# Designing a minibinder for a DUF6998 domain

This site on a DUF6998 domain-containing protein from unclassified Chloroflexota mixes aromatic and aliphatic side chains with polar groups and exposed backbone. A binder has to cover the greasy parts while replacing the hydrogen bonds that the polar parts would otherwise make with water.

Target sequence: MPGFDFSHQTDNELLATYSELMEELRQRQVIRTNNNPVADYAEKVAIESLNLSAVGKEQKGFDAVDRKGRKYQIKGRRLTRHNSSRQLGVIRNLDERLFDYLIAVIFDEAFGVKEIWQIPQAFVTRYATLSQHQNGHIFFADPNTLTTGKGVTRIL

Starting minibinder, 93 residues: MKKQRFKAIIVKVDGEPFKLGEEISDNHIYEELEPFEVEFDEDDEDFPYDKIQKKALEALKKKGIDLSFSDLIIKESEYNPDKGIFELLFRIL

Predicted starting complex, target first:
């Protein structure tokens, strides 16, 4: 297995290494502020791949726009050996139609980009799950459904 | 790991959404499943809708209904604290 041999490090040494890695990624603007880099890196990947412009955090309901003013919400999902779920994070206020497209960025365990999907808002609304206890909607980035979806485009 | 119970009703309705709590006539019900359990680590996992759907597909298969993951959608999920169970409304695509 390529990579580091951590067998001689204590739990605290591993956590300290994690902290230093996260700070370096923050300095490089790969992530912004949180403890889970999947969302931040998905935004970076989607914006670069589709040539988008990020919007300010005060803007609700979408994360980026293109040159034609179309609005994009971006969600990331990392598939791991312990959890291969394609469930995306909760989408708030889906019924308000605040975005034109959802971008789903799927990573492998090592943060390699496996898939990028551009999904029309109408498709998301049609296939999303209403979760009452989470006060929002859940969407699965399932390739079998997505490949047959009208207006759904696989970017990568 | 936590075990959580789920109760699922499967409907087949062209173009019409159904919500939990709405009156659903018997002619809209395609199948009603026995309660089932899903294990998940509530500290490390999102609410496990994918595992829930896989369990529902397994239960349907035991009743002779062989559907794929993409043939079903969970339309609504709500916790019923009186019964200690999540109630699920599935729709066949």
């Amino acid at each position: 297995m390529p990579g580091f041999d951590f067998s001689h490090q204590t739990d605290n040494e591993l956590l300290a290494t994690y902290s230093e890695l996260m700070e370096e990624l923050r300095q490089r603007q790969v992530i912004r502020t949180n403890n889970n880099p999947v969302a931040d890196y998905a935004e970076k990947v989607a914006i670069e791949s589709l040539n988008l412009s990020a919007v300010g955090k005060e803007q609700k309901g979408f994360d980026a726009v293109d040159r034609k003013g179309r609005k994009y919400q971006i969600k990331g999902r990392r598939l791991t050996r312990h959890n291969s779920s394609r469930q995306l994070g909760v989408i708030r206020n889906l019924d308000e139609r605040l975005f034109d497209y959802l971008i789903a960025v799927i990573f492998d365990e090592a943060f390699g980009v496996k898939e990028i999907w551009q999904i029309p808002q109408a498709f998301v609304t049609r296939y999303a799950t209403l979760s009452q206890h989470q006060n929002g909607h859940i969407f699965f980035a399932d390739p079998n459904t997505l490949t047959t979806g009208k207006g759904v485009t696989r970017i990568l | 790991m936590k075990k959580q119970r789920f109760k699922a009703i499967i409907v087949k309705v062209d173009g019409e959404p159904f919500k939990l709590g709405e009156e659903i006539s018997d002619n809209h019900i395609y199948e009603e499943l026995e309660p089932f359990e899903v294990e998940f680590d509530e500290d490390d996992e999102d609410f496990p809708y994918d595992k829930i759907q896989k369990k529902a597909l397994e239960a349907l298969k035991k009743k002779g209904i062989d559907l794929s993951f993409s043939d079903l959608i969970i339309k609504e999920s709500e916790y019923n604290p009186d019964k200690g169970i999540f109630e699920l409304l599935f729709r066949i695509l």

All structures and binding outcomes here come from computed models of the complex, not from measurement. At the start, the binder's fourth strand pairs with target residues Thr129 to Gln132, and its first helix faces target Gln87 and Phe140. Every edit is made in the binder, and each mutant is built on and compared with the best design so far.

## 1. Lysine 75 to arginine

Binder Lys75 hydrogen-bonds to the backbone of target Arg126 and pairs its own backbone with target Leu130. Arginine is predicted to be neutral and is not kept. Only the Leu130 pairing survives, suggesting that the Arg126 bond is dispensable.

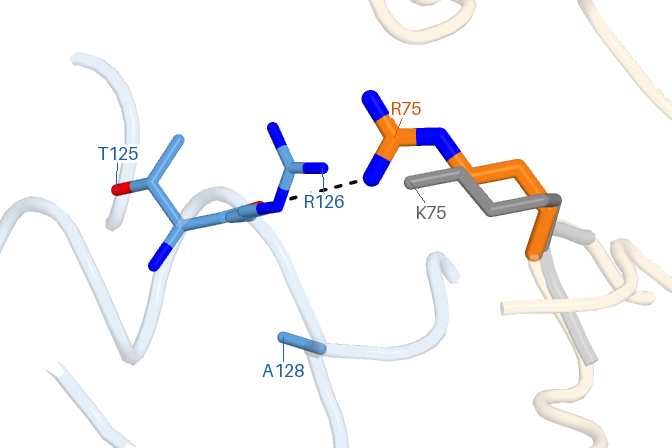
Lysine 75 to arginine near target Thr125, Arg126 and Ala128, with the old side chain gray, the new one orange and target residues blue. In every panel, a dashed line is a polar contact in that particular model; the text counts only contacts that most of the models share.

## 2. Glutamate 76 to tyrosine

Glu76, in the binder's fourth strand, rests against target Leu130 and hydrogen-bonds to Gln132. Predicted affinity holds steady, so glutamate stays. The tyrosine lies against both residues, and binder Leu20 reaches Gln132; the added contact may offset the lost bond.

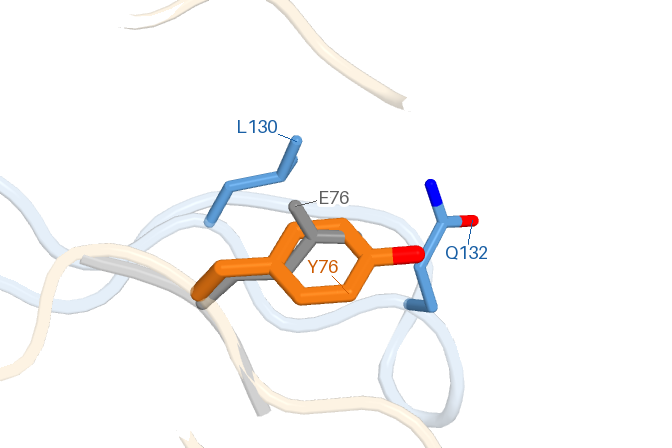
Glutamate 76 to tyrosine beside target Leu130 and Gln132.

## 3. Proline 48 to valine, aspartate 50 to glutamate

Binder Pro48, just before the first helix, grazes target Gln87, while Asp50, within that helix, touches target Ser85 and Phe140. The pair is predicted to be strongly deleterious and is dropped. The binder cannot be placed reliably, so contacts offer no explanation.

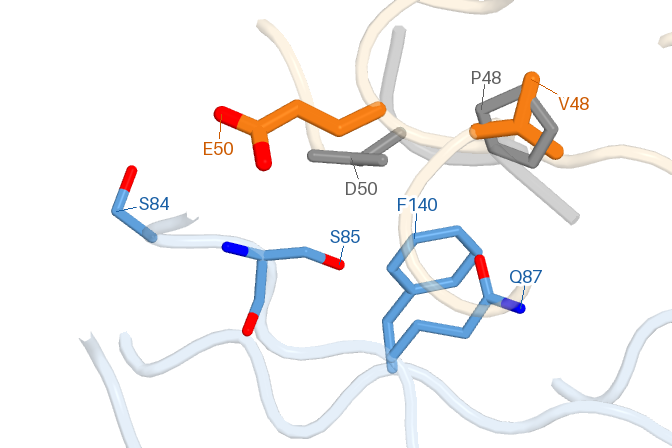
Proline 48 to valine and aspartate 50 to glutamate, overlaid on the earlier pose near target Ser84, Ser85, Gln87 and Phe140.

## 4. Isoleucine 73 to valine, glutamate 76 to phenylalanine, serine 77 to leucine

Along the binder's fourth strand, Ile73 touches target Tyr127, while Glu76 and the backbone of Ser77 engage target Leu130 and Gln132. This mutant comes out far behind in the prediction and is discarded. No dependable binding arrangement emerges, and no single edit can be blamed.

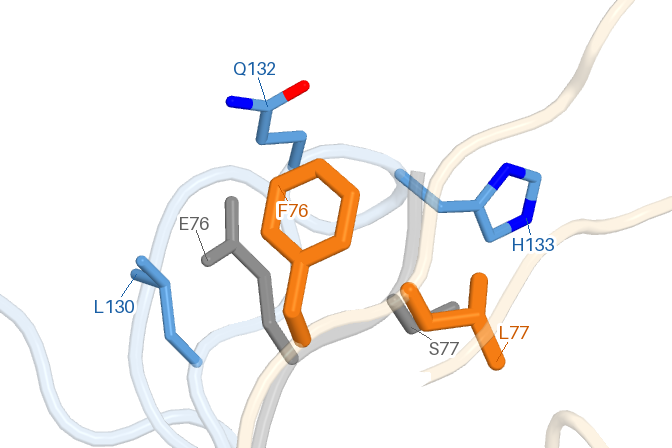
Serine 77 to leucine and glutamate 76 to phenylalanine with target Leu130, Gln132 and His133.

## 5. Glutamate 76 to tyrosine, glycine 84 to lysine

Binder Glu76 contacts target Leu130 and Gln132; Gly84, in the binder's fifth strand, has no steady partner. The combination is predicted to be neutral and is set aside. Tyrosine again covers both target residues, the new lysine finds no lasting contact, and binder Lys75 gains a bond to the backbone of target Ala128.

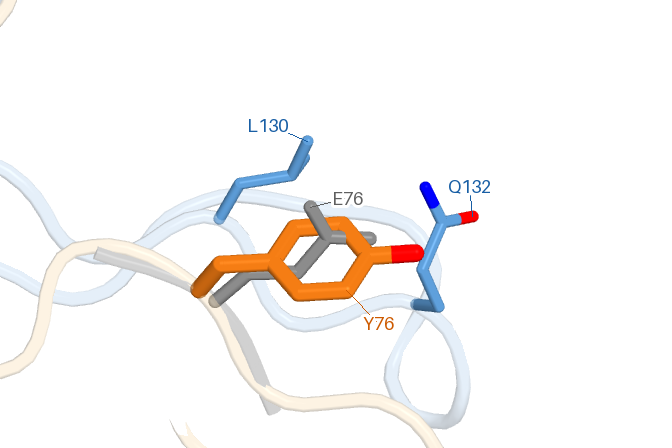
Glutamate 76 to tyrosine against target Leu130 and Gln132.

## 6. Phenylalanine 40 to tyrosine, isoleucine 73 to glutamine, glutamate 76 to tyrosine

Phe40, in the binder's third strand, lacks steady target contact; binder Ile73 touches target Tyr127, and Glu76 meets target Leu130 and Gln132. Predicted affinity rises, and all three edits are carried forward.

Gln73 still touches Tyr127 and adds hydrogen bonds to the target backbone at Arg126, Tyr127 and Ala128. Tyr76 covers Leu130 and Gln132, while Tyr40 stays unengaged. Binder Arg91 gains a bond to the Arg126 backbone, though binder Tyr49 loses its backbone bond to target Gln87 and Phe69 leaves target Phe140. The new bonds may help, but no edit is isolated as the cause.

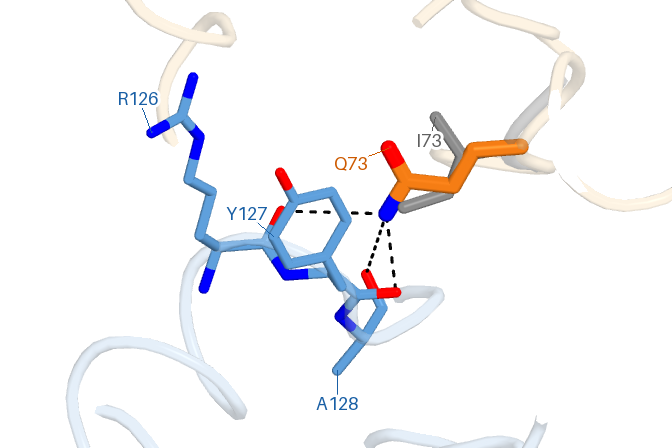
Isoleucine 73 to glutamine beside target Arg126, Tyr127 and Ala128.

## 7. Leucine 93 to glutamine

The binder's last residue, Leu93, leans on target Tyr127. Glutamine is predicted to weaken binding, so leucine remains. Gln93 still reaches the ring, but binder Arg91 loses its bond to target Arg126. A nonpolar side chain probably suits this aromatic surface better than an amide.

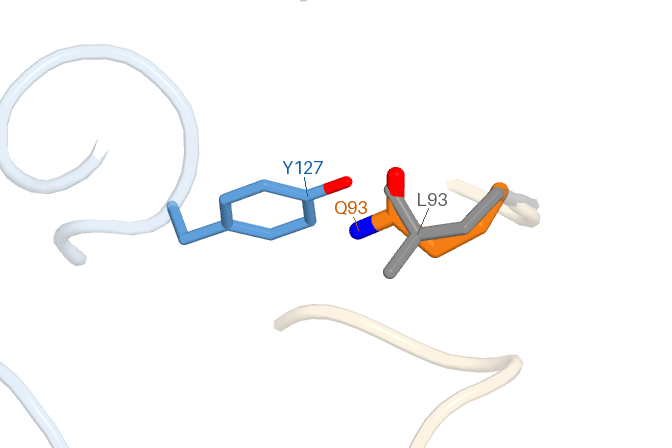
Leucine 93 to glutamine next to target Tyr127.

## 8. Aspartate 46 to glutamate, tyrosine 49 to methionine, glutamate 78 to tyrosine

Binder loop residue Asp46 forms a salt bridge with target Arg77. Tyr49, in the first helix, nestles against target Gln87, Ile138 and Phe140 and hydrogen-bonds to Ser131 and Gln134. Binder Glu78 touches target Gln132.

The edits are predicted to impair binding severely and are dropped. The model gives no trustworthy placement. Methionine lacks tyrosine's ring and hydroxyl, a plausible cause, although the other edits may contribute.

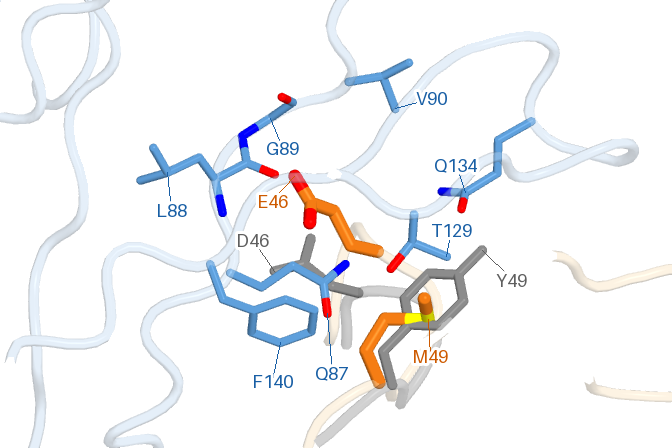
Tyrosine 49 to methionine and aspartate 46 to glutamate, overlaid on the earlier pose near target residues including Gln87, Gln134 and Phe140.

## 9. Glutamine 53 to lysine

Gln53, in the binder's first helix, makes no steady target contact. Lysine is predicted to be beneficial, giving a new best design so far. It has no partner either, so the effect is presumably indirect. Binder Ser70 gains hydrogen bonds to target Asp142 and Asn144, and Ser77 bonds to target His133, while Gln73 releases target Ala128.

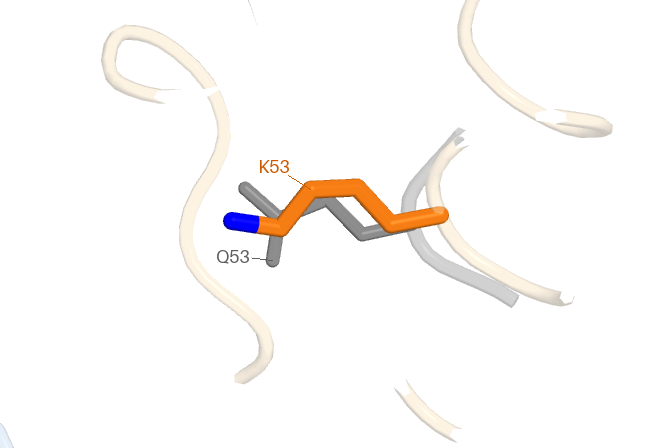
Glutamine 53 to lysine, with no target residue close enough to draw.

## 10. Valine 13 to aspartate, histidine 28 to glutamine

Both residues lie in binder loops without lasting target contacts. The mutant comes out ahead in the prediction, and both edits are kept. Neither new side chain engages the target. However, the backbones of binder Gly15 and Tyr79 now bond to target Arg126 and Gln132 respectively, and binder Phe18 meets target Leu130. The positive charge of binder Arg91 also no longer crowds that of Arg126. A small rearrangement may underlie the gain.

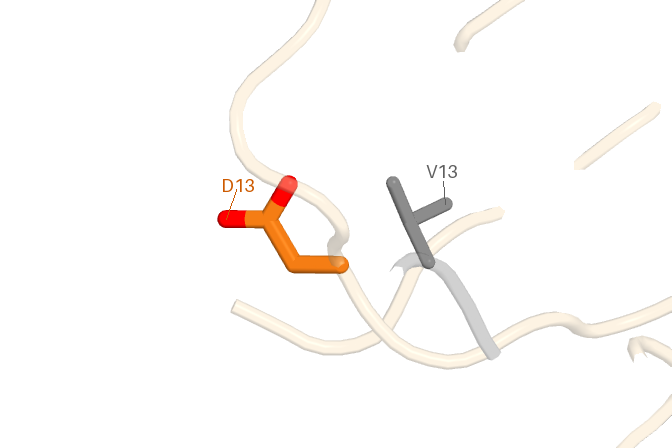
Valine 13 to aspartate, with no target residue near enough to show.

## 11. Aspartate 50 to threonine, serine 70 to valine, lysine 75 to tyrosine

Binder Asp50 now hydrogen-bonds to target Ser85, loop residue Ser70 to target Asp142 and Asn144, and the Lys75 backbone to target Leu130. Predicted affinity falls sharply, and the edits are discarded. Tyr75 preserves the pairing, but Thr50 only brushes Ser85 and Val70 disengages. The lost polar contacts probably matter, despite a new salt bridge between binder Asp13 and target Arg126.

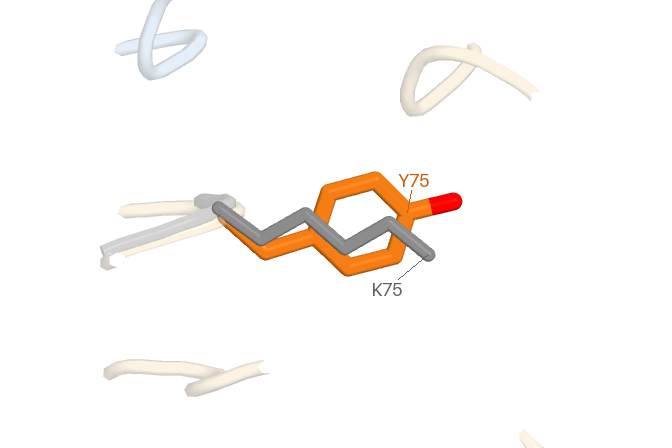
Lysine 75 to tyrosine, with no target residue within drawing range.

## 12. Tyrosine 49 to valine, glutamate 78 to glutamine

Binder Tyr49 sits among target Gln87, Gln134, Ile138 and Phe140, bonding to Ser131 and Gln134; Glu78 touches target Gln132. This pair is predicted to weaken binding greatly and is not kept. Gln78 retains its contact, but Val49 reaches only Phe140, and binder Ser70 and Ser77 lose their bonds to target Asp142, Asn144 and His133. Removing the large ring and its hydroxyl is the likelier cause, though it is not tested alone.

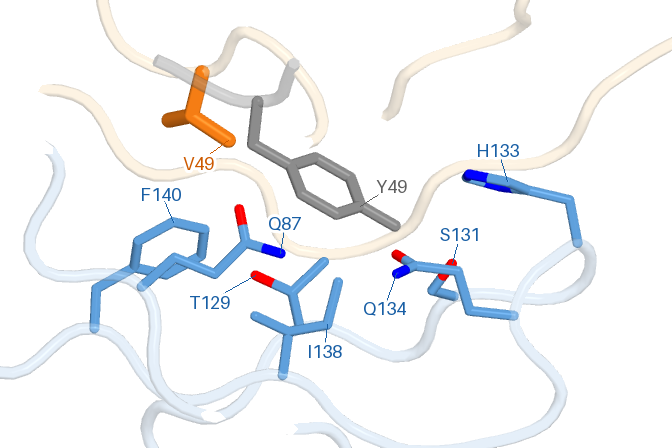
Tyrosine 49 to valine among target residues including Gln87, Ser131, Gln134, Ile138 and Phe140.

## 13. Glutamine 73 to leucine

Binder Gln73 lies against target Tyr127 and bonds to its backbone. The prediction puts leucine about level, so glutamine stays. Leu73 keeps the contact without the bond, and binder Arg91 also settles against Tyr127. Nonpolar contact can apparently substitute for hydrogen bonding here.

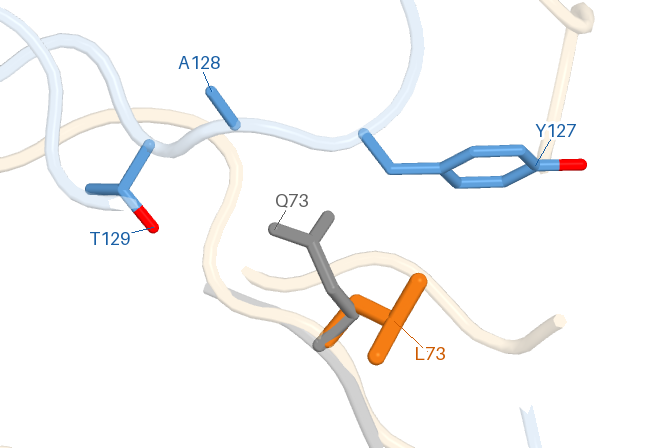
Glutamine 73 to leucine near target Tyr127, Ala128 and Thr129.

## 14. Aspartate 50 to asparagine

Binder Asp50 touches and hydrogen-bonds to target Ser85. Asparagine is predicted to be deleterious and is rejected. It merely skims target Ser85 and Phe140, and binder Ser70 loses its bonds to target Asp142 and Asn144. Since the sizes are similar, the charged carboxylate is probably the better hydrogen-bond acceptor here.

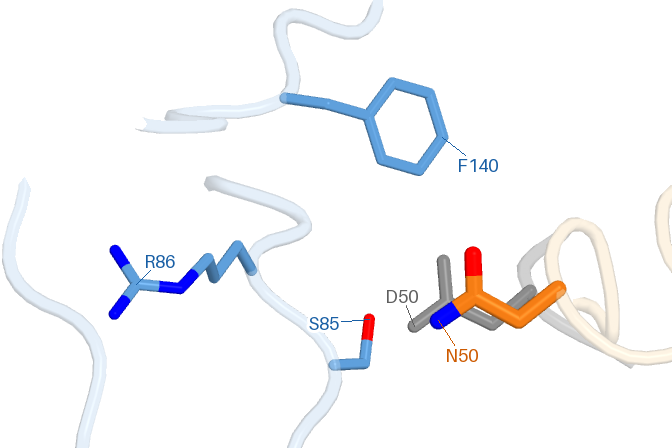
Aspartate 50 to asparagine beside target Ser85, Arg86 and Phe140.

## 15. Isoleucine 74 to leucine

Ile74, in the binder's fourth strand, touches target Thr129 and bonds to it through its backbone. Predicted affinity is essentially unchanged, and isoleucine is retained. Leucine makes the same contacts, suggesting that either branching pattern fits, although binder Ser77 loses its bond to target His133.

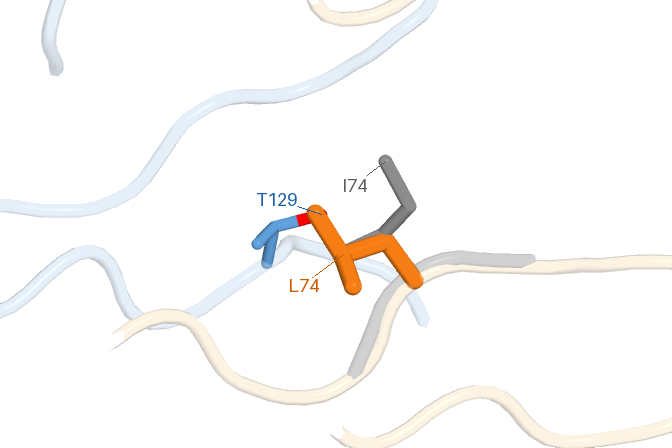
Isoleucine 74 to leucine against target Thr129.

## 16. Aspartate 13 to lysine, glutamine 73 to valine, serine 77 to alanine

Binder Asp13 has no steady partner, Gln73 engages target Tyr127, and Ser77 pairs with target Leu130 and Gln132 while bonding to His133. The mutant comes out far behind in the prediction and is dropped.

Val73 still touches Tyr127 and Ala77 keeps the backbone pairing, but the bonds to Tyr127 and His133 vanish. The binder shifts, separating its Gly15, Phe18 and Phe47 from target Arg126, Leu130 and His133 respectively, and bringing its Asp50 near the like charge of target Asp142. Any of the edits could drive this movement.

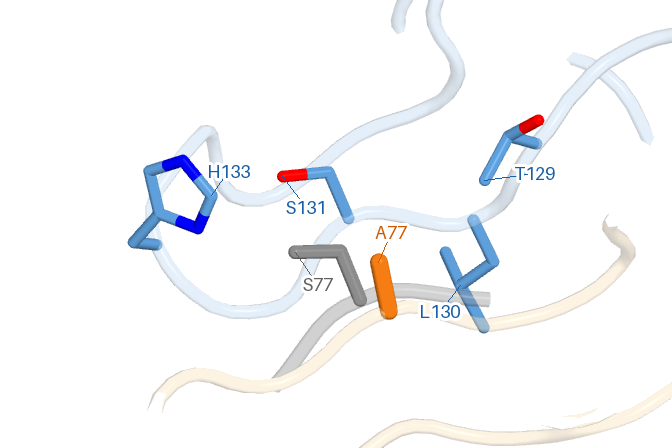
Serine 77 to alanine with target Thr129, Leu130, Ser131 and His133.

## 17. Aspartate 50 to tyrosine, serine 70 to leucine

Binder Asp50 bonds to target Ser85, and Ser70 to target Asp142 and Asn144. Together the edits are predicted to impair binding, and neither is kept. Tyr50 covers target Ser85 and Phe140 and bonds to Asp142 and the Arg86 backbone. Leu70 touches serine's former partners without hydrogen bonding, and binder Ser77 loses its bond to target His133. The new contacts apparently fail to repay these losses.

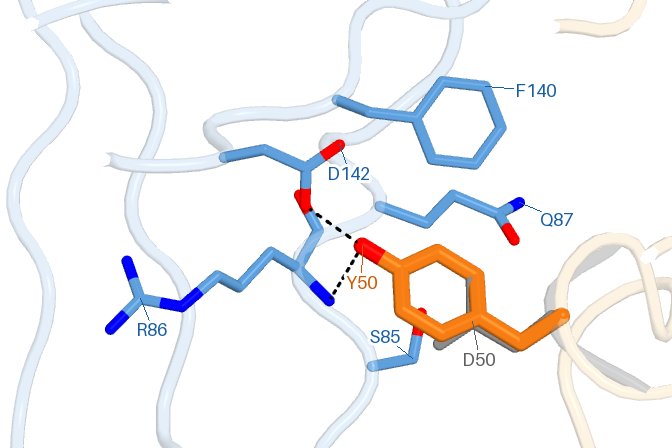
Aspartate 50 to tyrosine near target Ser85, Arg86, Gln87, Phe140 and Asp142.

## What this target wants from a binder

Mutant 10 is the best design overall, far ahead of the start in the prediction and with a confidently modelled interface. It carries valine 13 to aspartate, histidine 28 to glutamine, phenylalanine 40 to tyrosine, glutamine 53 to lysine, isoleucine 73 to glutamine and glutamate 76 to tyrosine.

Final sequence: MKKQRFKAIIVKDDGEPFKLGEEISDNQIYEELEPFEVEYDEDDEDFPYDKIKKKALEALKKKGIDLSFSDLQIKYSEYNPDKGIFELLFRIL

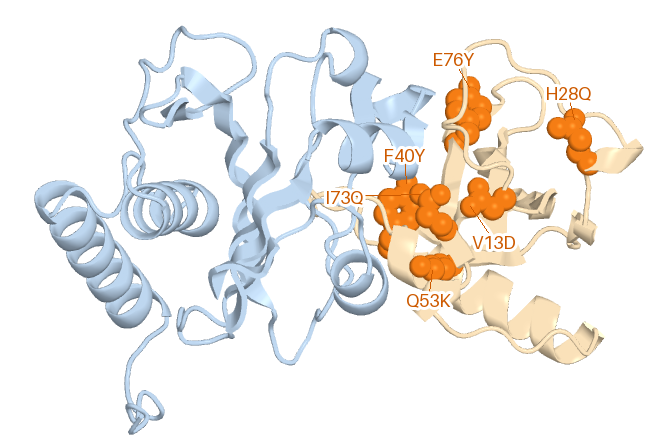
The final complex, with the target pale blue, the binder pale orange and side chains that differ from the start as orange spheres.

The predictions favor a binder strand paired with target Thr129 to Gln132. Its side chains allow some freedom: glutamine or leucine at 73, isoleucine or leucine at 74, lysine or arginine at 75, and glutamate or tyrosine at 76.

Around that strand, they favor binder Tyr49, with its ring against target Ile138 and Phe140 and its hydroxyl near Ser131 and Gln134. They also favor aspartate at 50 for target Ser85 and nonpolar leucine at 93 for target Tyr127. Small hydroxyl side chains at binder 70 and 77 suit their polar partners, although these positions, like 49, are tested only in combinations.

Edits to avoid, on these predictions, are those that remove the ring at 49, replace the aspartate at 50, put an amide at 93 or make those serines nonpolar. Positions without direct contact, such as binder 53, deserve attention too, since edits there can raise predicted affinity.